# Side-chain swaps in a minibinder against UPF0235 protein A2Y55_01805

The target is UPF0235 protein A2Y55_01805 from Actinomycetota, possibly a single domain of it: MKRPRTSLRLRVVPGAKRSGIVGRYGDAWKIRVVAAPEAGRANEAVLDVLAQTLDLPRRSLELTAGKASRDKVVALEGMTGEVADTMLAAAAESDR

The starting design was a 94-residue helical minibinder: MPALERAVDRFAEELLREFERARGLPPEEMRERLLRESARRARRARLPARIAREFLQLIAATDFDDRRGVERLARELERLRRRIRREIRRAARR

Computed backbone of the complex, before any changes:
């Protein structure tokens, strides 16, 4: 069975008042998270925000780069990049 | 959950109207408009992300360069609406 797979580039802002999708940041999505900047906390929070926003199981998400950086890459299974970008754009608009 | 069922119905009706308004656009413009408007309307209606994703995936999987695929999309959107309503009713039973 073939499942669509894509990678998202992210710019993560830790320590925010509430989590959410901020908008585009170059070729990445800027995401704010409540978690403190410690790599493990921010990484988990980012995956949680994406899973909730895209309605994907956590196991479909994998942090593939940037474990200790604000610039991260997350792989998604079960969704094309086009659908993911469309949903993230709508989420960013409604959070304004 | 009658409120959620009504929201899904209204969303699907608006999406089908958007589909008709977009007929005549070049295929890629029609595709982009339907994806964008579907996602925006689903967020405004506060539909669960799972429901929004299913409609977006159906639109994204359609070949808008194929006239028969475009004609089928309207029927597939209606079928999806009915399936989601059944799922909502099933989840709400006591």
């Amino acid at each position: 069975m073939k499942r669509p797979r894509t990678s998202l580039r992210l710019r993560v802002v830790p320590g925010a008042k509430r989590s959410g999708i901020v908008g585009r940041y170059g070729d990445a999505w800027k995401i704010r998270v409540v978690a403190a900047p410690e790599a493990g906390r921010a990484n988990e929070a980012v995956l949680d925000v994406l899973a909730q926003t895209l309605d994907l199981p956590r196991r479909s998400l994998e942090l593939t780069a940037g474990k200790a950086s604000r610039d991260k890459v997350v792989a998604l299974e079960g969704m094309t990049g086009e659908v993911a970008d469309t949903m993230l754009a709508a989420a960013a608009e409604s959070d304004r | 959950m009658p409120a959620l069922e009504r929201a899904v119905d209204r969303f699907a009706e608006e999406l089908l109207r958007e589909f008709e308004r977009a007929r005549g656009l070049p295929p890629e413009e029609m595709r982009e408009r339907l994806l964008r408007e579907s996602a925006r309307r689903a967020r405004r209606a506060r539909l669960p992300a799972r429901i929004a994703r299913e409609f977006l995936q159906l639109i994204a999987a359609t070949d808008f360069d194929d006239r028969r695929g475009v004609e089928r999309l309207a029927r597939e959107l209606e079928r999806l609406r009915r399936r989601i309503r059944r799922e909502i009713r099933r989840a709400a039973r006591r």

The site comprised the target's helical residues Gln52 to Leu54, a helical face running from Glu82 to Ser94, and the loop residues Asp55, Leu56, Gly78 and Met79. The binder met it with its second and third helices. All structures and binding changes described here are a computational model's predictions rather than observations.

Each mutant was made from, and compared with, the best design so far, called the current lead. Every swap was in the binder.

## Arg21 to Ala, Ser38 to Thr and Arg43 to Val

This mutant scored above the starting design and became the current lead. Only position 43, on helix 2, had lasting contact with the target. Arginine there had rested against the target's Ala90 and Ala91 and hydrogen-bonded to Ser94, whereas valine lay against Ala90 and Ser94 without the bond. A compact nonpolar group may suit such small neighbors, but the gain could not be assigned to any one swap.

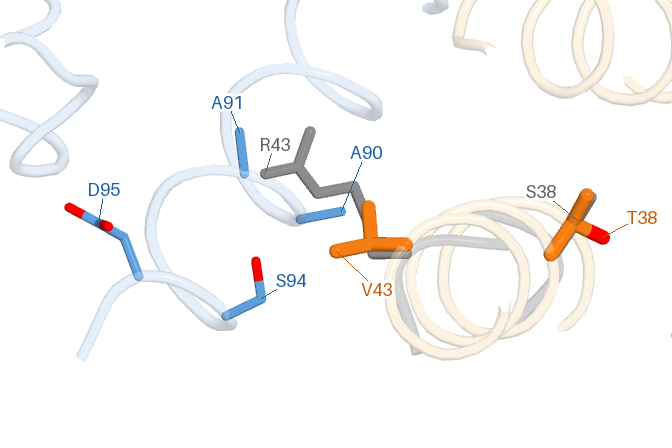
Arg43 to Val and Ser38 to Thr, with old side chains in gray, new ones in orange, and the target's Ala90, Ala91, Ser94 and Asp95 in blue. In every panel, a dashed line is a polar contact in that particular model; the text counts only contacts that most of the models share.

## Gln57 to Leu

The calculation disfavored this swap, and it was dropped. On helix 3, leucine touched the target's Val83 just as glutamine had, while the binder's Arg53 lost a salt bridge to the target's Asp55. Leucine cannot form side-chain hydrogen bonds, which may matter here even with a hydrophobic neighbor.

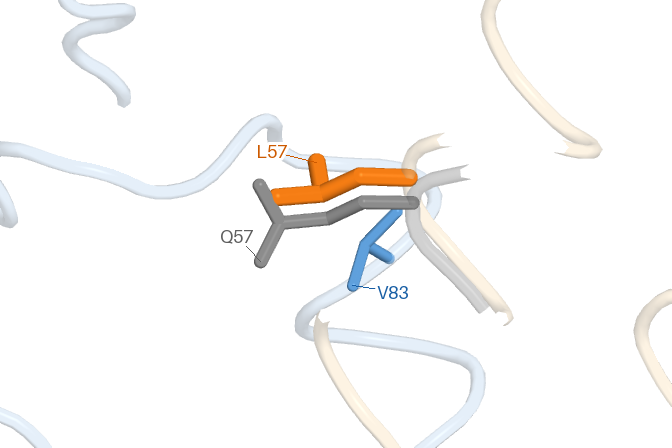
Gln57 to Leu beside the target's Val83.

## Ala49 to Ser

This mutant was predicted to bind more weakly, so alanine stayed. Ala49, on helix 3, had only grazed the target's Gln52 to Asp55 and Met87. Serine hydrogen-bonded to the backbone of the target's Thr53 and leaned on Asp55. The added contacts did not explain the loss, though a new hydrogen bond need not repay the cost of removing water from its partners.

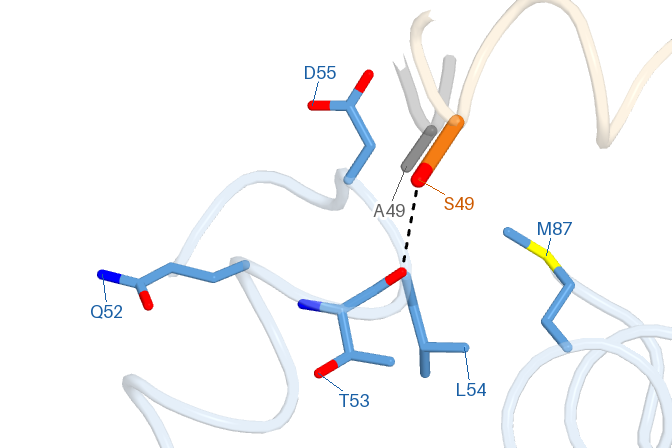
Ala49 to Ser, with the target's Gln52 to Asp55 and Met87.

## Leu35 to Phe

The result was a large predicted loss, and the swap was rejected. Leu35, on helix 2, had lain against the target's Glu82, whose side chain offers nonpolar carbons below its charged tip. With phenylalanine, no reliable complex emerged. The rigid ring may have fitted poorly where leucine had sat.

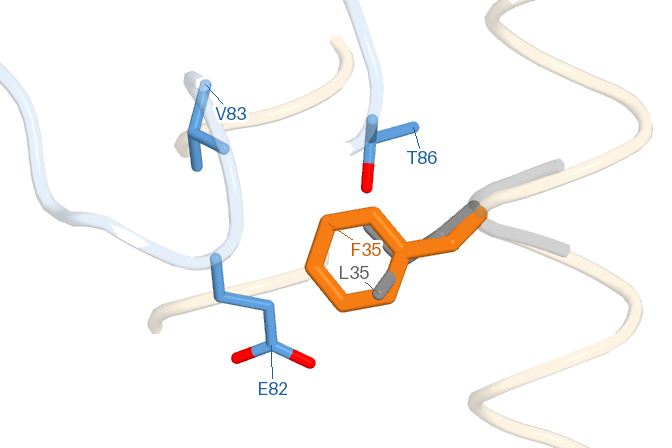
Leu35 to Phe near the target's Glu82, Val83 and Thr86.

## Arg31 to Met

This mutant scored far below the current lead and was set aside. Arg31, on helix 2, had formed a salt bridge with the target's Glu82, and without it the binder could not be placed with confidence. Methionine is long and flexible but uncharged, suggesting that the charge pair helped to anchor the helix.

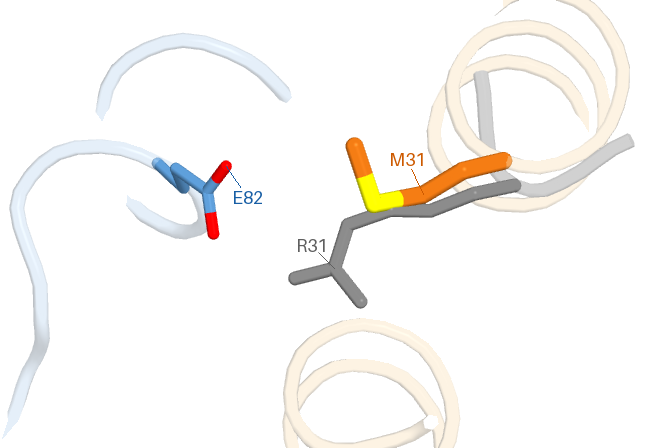
Arg31 to Met beside the target's Glu82.

## Leu56 to Val

This swap gave a large predicted gain, and the mutant became the current lead. The binder's Leu56, on helix 3, had pressed against the target's Val83, Thr86 and Met87. Valine kept the first two contacts, while the binder's Arg50 lost a backbone hydrogen bond to the target's Asp55. Fewer contacts hardly explained a gain, but a shorter hydrophobic side chain may have let the helices settle together more comfortably.

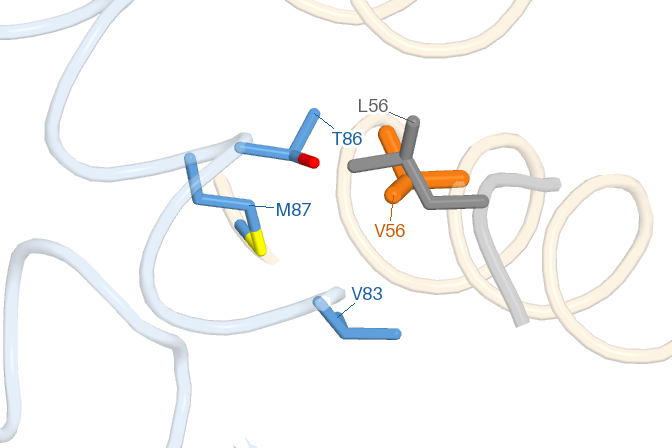
Leu56 to Val, with the target's Val83, Thr86 and Met87.

## Leu35 to Gln, Arg40 to His and Ala49 to Tyr

The calculation strongly disfavored this combination, and it was discarded. In the current lead, Leu35 had met the target's Glu82, Arg40 on helix 2 had met its Glu93, and Ala49 had skimmed the region around its Thr53. The mutant yielded no trustworthy arrangement. Lost nonpolar contact at position 35 or crowding by tyrosine could have contributed, but their effects were inseparable.

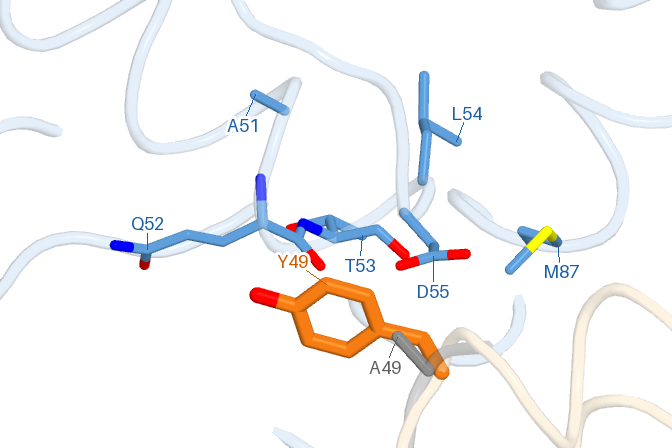
Ala49 to Tyr, with the mutant overlaid on the earlier design's pose near the target's Ala51 to Asp55 and Met87.

## Leu35 to Arg, Arg40 to Val and Ala52 to Arg

This mutant was predicted to bind much more weakly and was not kept. Arg35 retained contact with the target's Glu82 and added a hydrogen bond to Thr86. Val40 touched the target's Ala90 instead of Glu93, which paired with the binder's Arg36. On helix 3, Arg52 lay against the target's Met87, as did Val56. These plentiful contacts did not account for the loss, although the replacement of Leu35 was again a suspect.

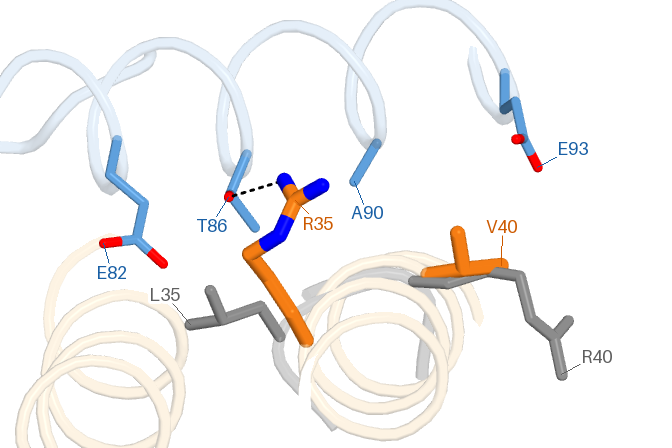
Leu35 to Arg and Arg40 to Val, with the target's Glu82, Thr86, Ala90 and Glu93.

## Ala52 to Gln, Gln57 to Glu and Gly69 to Ala

The calculation favored this mutant, making it the current lead. The binder's Gln52 only brushed the target's Met87, Glu57 maintained contact with its Val83, and Ala69 on helix 4 stayed off the interface. The binder's Arg53 gained a hydrogen bond to the backbone of the target's Gly78 and lost its salt bridge to Asp55.

Glutamate may have helped to orient Arg53, one helical turn away, and alanine generally stabilizes helices better than glycine. Neither idea was tested alone. Because the same salt bridge had vanished with Gln57 to Leu, its loss was not a reliable guide to the outcome.

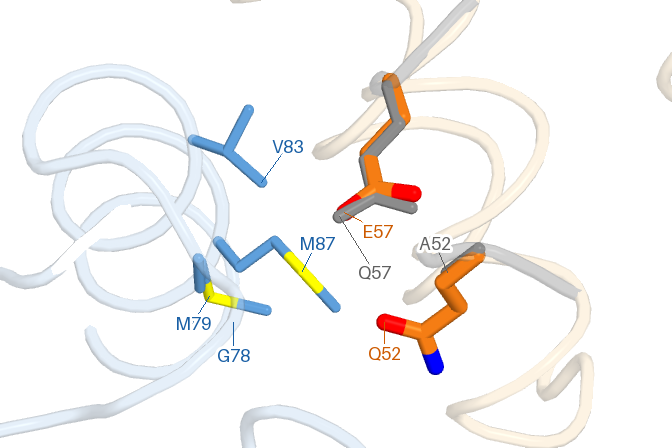
Gln57 to Glu and Ala52 to Gln, with the target's Gly78, Met79, Val83 and Met87.

## Arg41 to Leu

Predicted binding was essentially unchanged, and the current lead stood. Position 41, on helix 2, made no lasting target contact with either side chain. Its neighbor Arg40 lost both its packing and its salt bridge with the target's Glu93, suggesting that this pairing was dispensable.

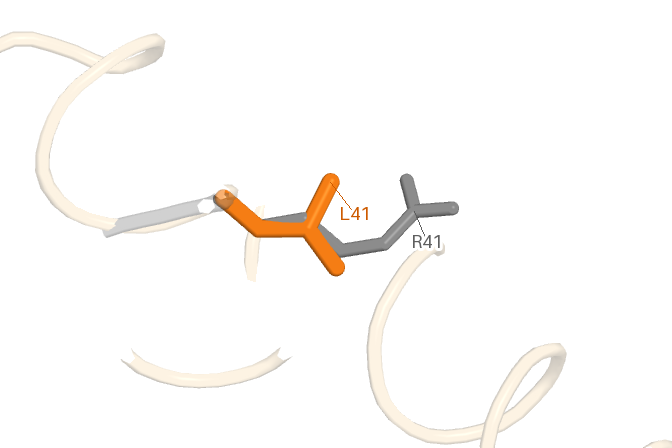
Arg41 to Leu, with no target residue close enough to be drawn.

## Val43 to Arg, Glu78 to Arg and Arg90 to Ala

This mutant scored about level with the current lead and was not adopted. The restored Arg43 reached beyond the target's Ala90 to Ala91 and Ser94, hydrogen-bonding to the serine. The other two swaps, on helix 4, lay outside the interface. Position 43 thus appeared to accept either residue, another reason not to credit valine alone for the first mutant's gain.

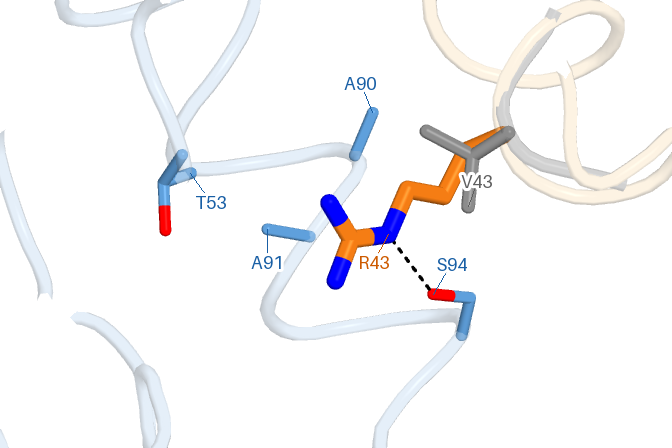
Val43 to Arg, with the target's Thr53, Ala90, Ala91 and Ser94.

## Ala49 to Ser in a later background

This time the swap brought no appreciable predicted change, and alanine was retained. Alanine had rested against the target's Asp55, whereas serine hydrogen-bonded to the backbone of the target's Gln52, rather than Thr53 as before. The effect of a swap evidently depended on its background, but neither hydrogen bond produced a gain.

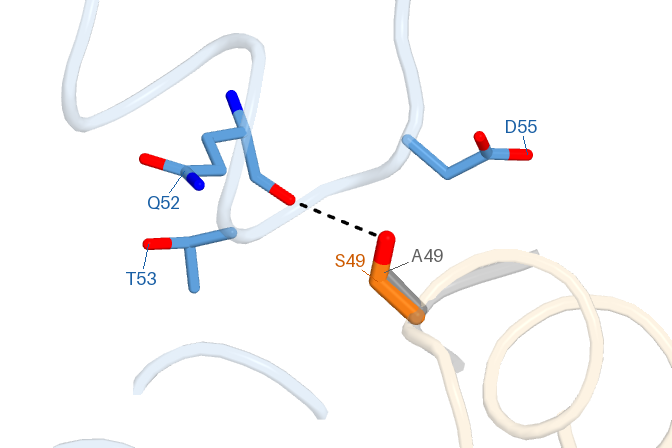
Ala49 to Ser, with the target's Gln52, Thr53 and Asp55.

## Asp9 to Gly

The calculation was about neutral on this swap, which was left out. Position 9, on helix 1, had no persistent target contact before or after. Glycine can weaken a helix, but no such cost showed in the outcome.

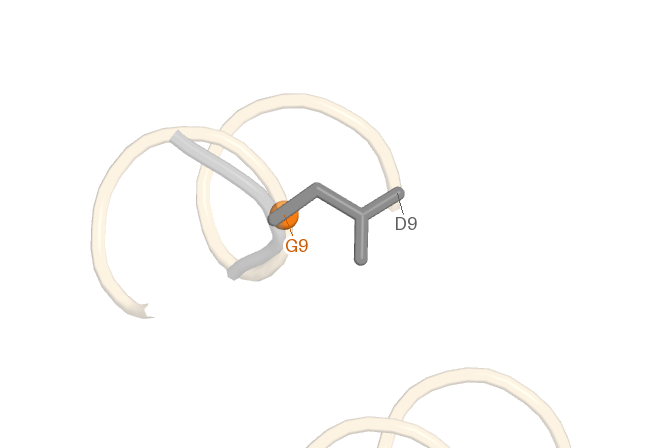
Asp9 to Gly, with no target residue within drawing range.

## Arg53 to Met, Glu57 to Ser and Ala60 to Met

These helix 3 swaps caused a large predicted loss and were rejected. Arg53 had hydrogen-bonded to the backbone of the target's Asp55 and Gly78 while lying against Asp55, Met79 and Met87. Glu57 had touched the target's Val83, and Ala60 had grazed its Glu82 and Val83. No dependable complex was obtained for the mutant. Methionine cannot supply arginine's hydrogen bonds, a plausible cause, though a shortened side chain at 57 or crowding at 60 could also have mattered.

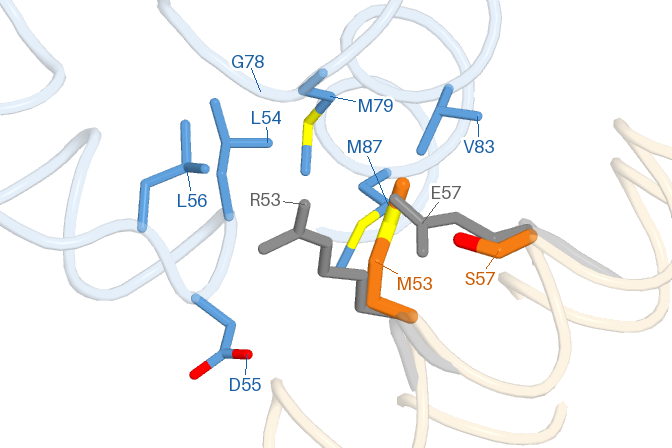
Arg53 to Met and Glu57 to Ser, with the mutant overlaid on the earlier design's pose near the target's Leu54 to Leu56, Gly78, Met79, Val83 and Met87.

## Arg40 to Asn, Ala49 to Arg and Arg50 to Lys

This mutant was predicted to bind about as tightly as the current lead, which stayed in place. Asn40 gave up the salt bridge to the target's Glu93 and made only glancing contact. Arg49 lay against the target's Thr53 instead of Asp55, while Lys50 preserved both the positive charge and the contact with Asp55. Position 49 could therefore hold a long, flexible side chain, at least in this combination.

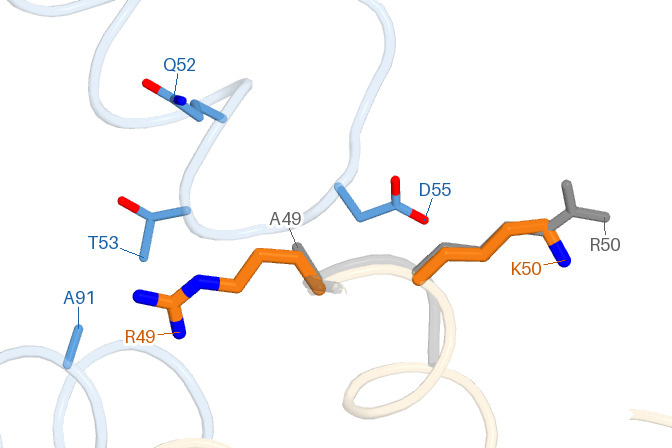
Ala49 to Arg and Arg50 to Lys, with the target's Gln52, Thr53, Asp55 and Ala91.

## Ile84 to Thr

There was no clear predicted gain or loss, and isoleucine was kept. Position 84, on helix 4, lay away from the target in both designs. The binder's Val43 picked up a contact with the target's Ser94, to no evident benefit.

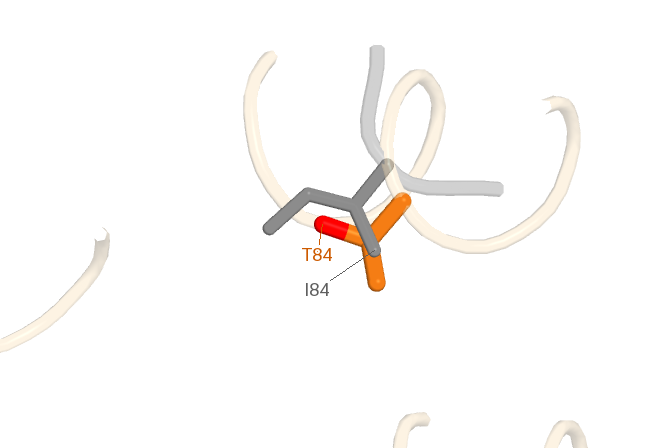
Ile84 to Thr, with no target residue near enough to be shown.

## Ala49 to Met, Arg50 to Glu and Val56 to Thr

This mutant scored far below the current lead and was dropped. Ala49 and Arg50 had both touched the target's Asp55, and Val56 had sat against its Val83, Thr86 and Met87. The mutant's placement was too uncertain to show contacts. Glu50 would bring a negative charge near the aspartate, and Thr56 a hydroxyl into a largely nonpolar patch. Either could have been costly, as could Met49.

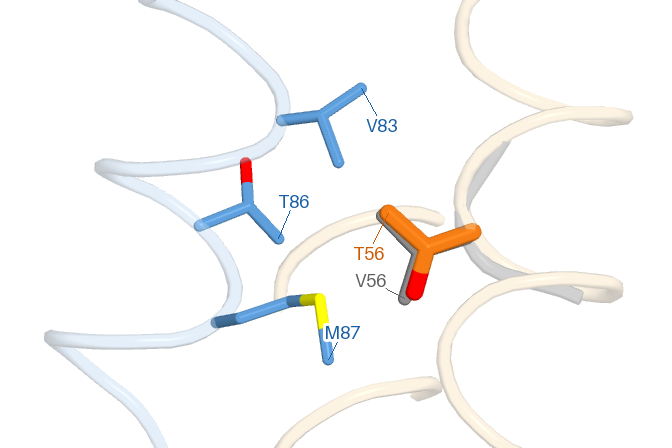
Val56 to Thr, with the mutant overlaid on the earlier design's pose near the target's Val83, Thr86 and Met87.

## The final design

The best design overall carried Arg21 to Ala, Ser38 to Thr, Arg43 to Val, Ala52 to Gln, Leu56 to Val, Gln57 to Glu and Gly69 to Ala. It was predicted to bind much more tightly than the starting design, with a confidently modelled interface.

Its sequence was: MPALERAVDRFAEELLREFEAARGLPPEEMRERLLRETARRAVRARLPARIQREFVELIAATDFDDRRAVERLARELERLRRRIRREIRRAARR

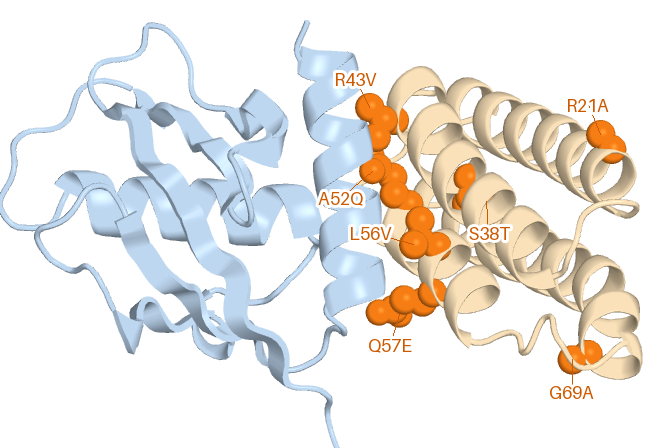
The final complex, with the target in pale blue, the binder in pale orange, and side chains that differ from the start as orange spheres.

## What this target wants from a binder

The predictions favored a compact hydrophobic residue at binder position 56, facing the target's Val83, Thr86 and Met87. Valine there was the only single swap to give a large predicted gain. On helix 2, they favored Arg31 for its salt bridge and Leu35 for its packing, both against the target's Glu82. Removing that charge or introducing an aromatic ring at 35 was strongly disfavored, as was every other mutant lacking Leu35.

On helix 3, the predictions supported Arg53, reaching the backbone of the target's Asp55 and Gly78, and a polar glutamate or glutamine at 57 rather than leucine. Arginine or lysine at 50 appeared to suit the target's Asp55. An acid at 50, a hydroxyl at 56 and methionine at 53 each appeared in strongly disfavored mutants, though only alongside other swaps.

Binder positions 40, 43 and 49 were more permissive, and the swaps tried at 9, 41 and 84, away from the interface, made little difference. Extra hydrogen bonds did not reliably help. The predictions favored keeping the charged anchors and fitting nonpolar side chains to the available space over simply adding contacts.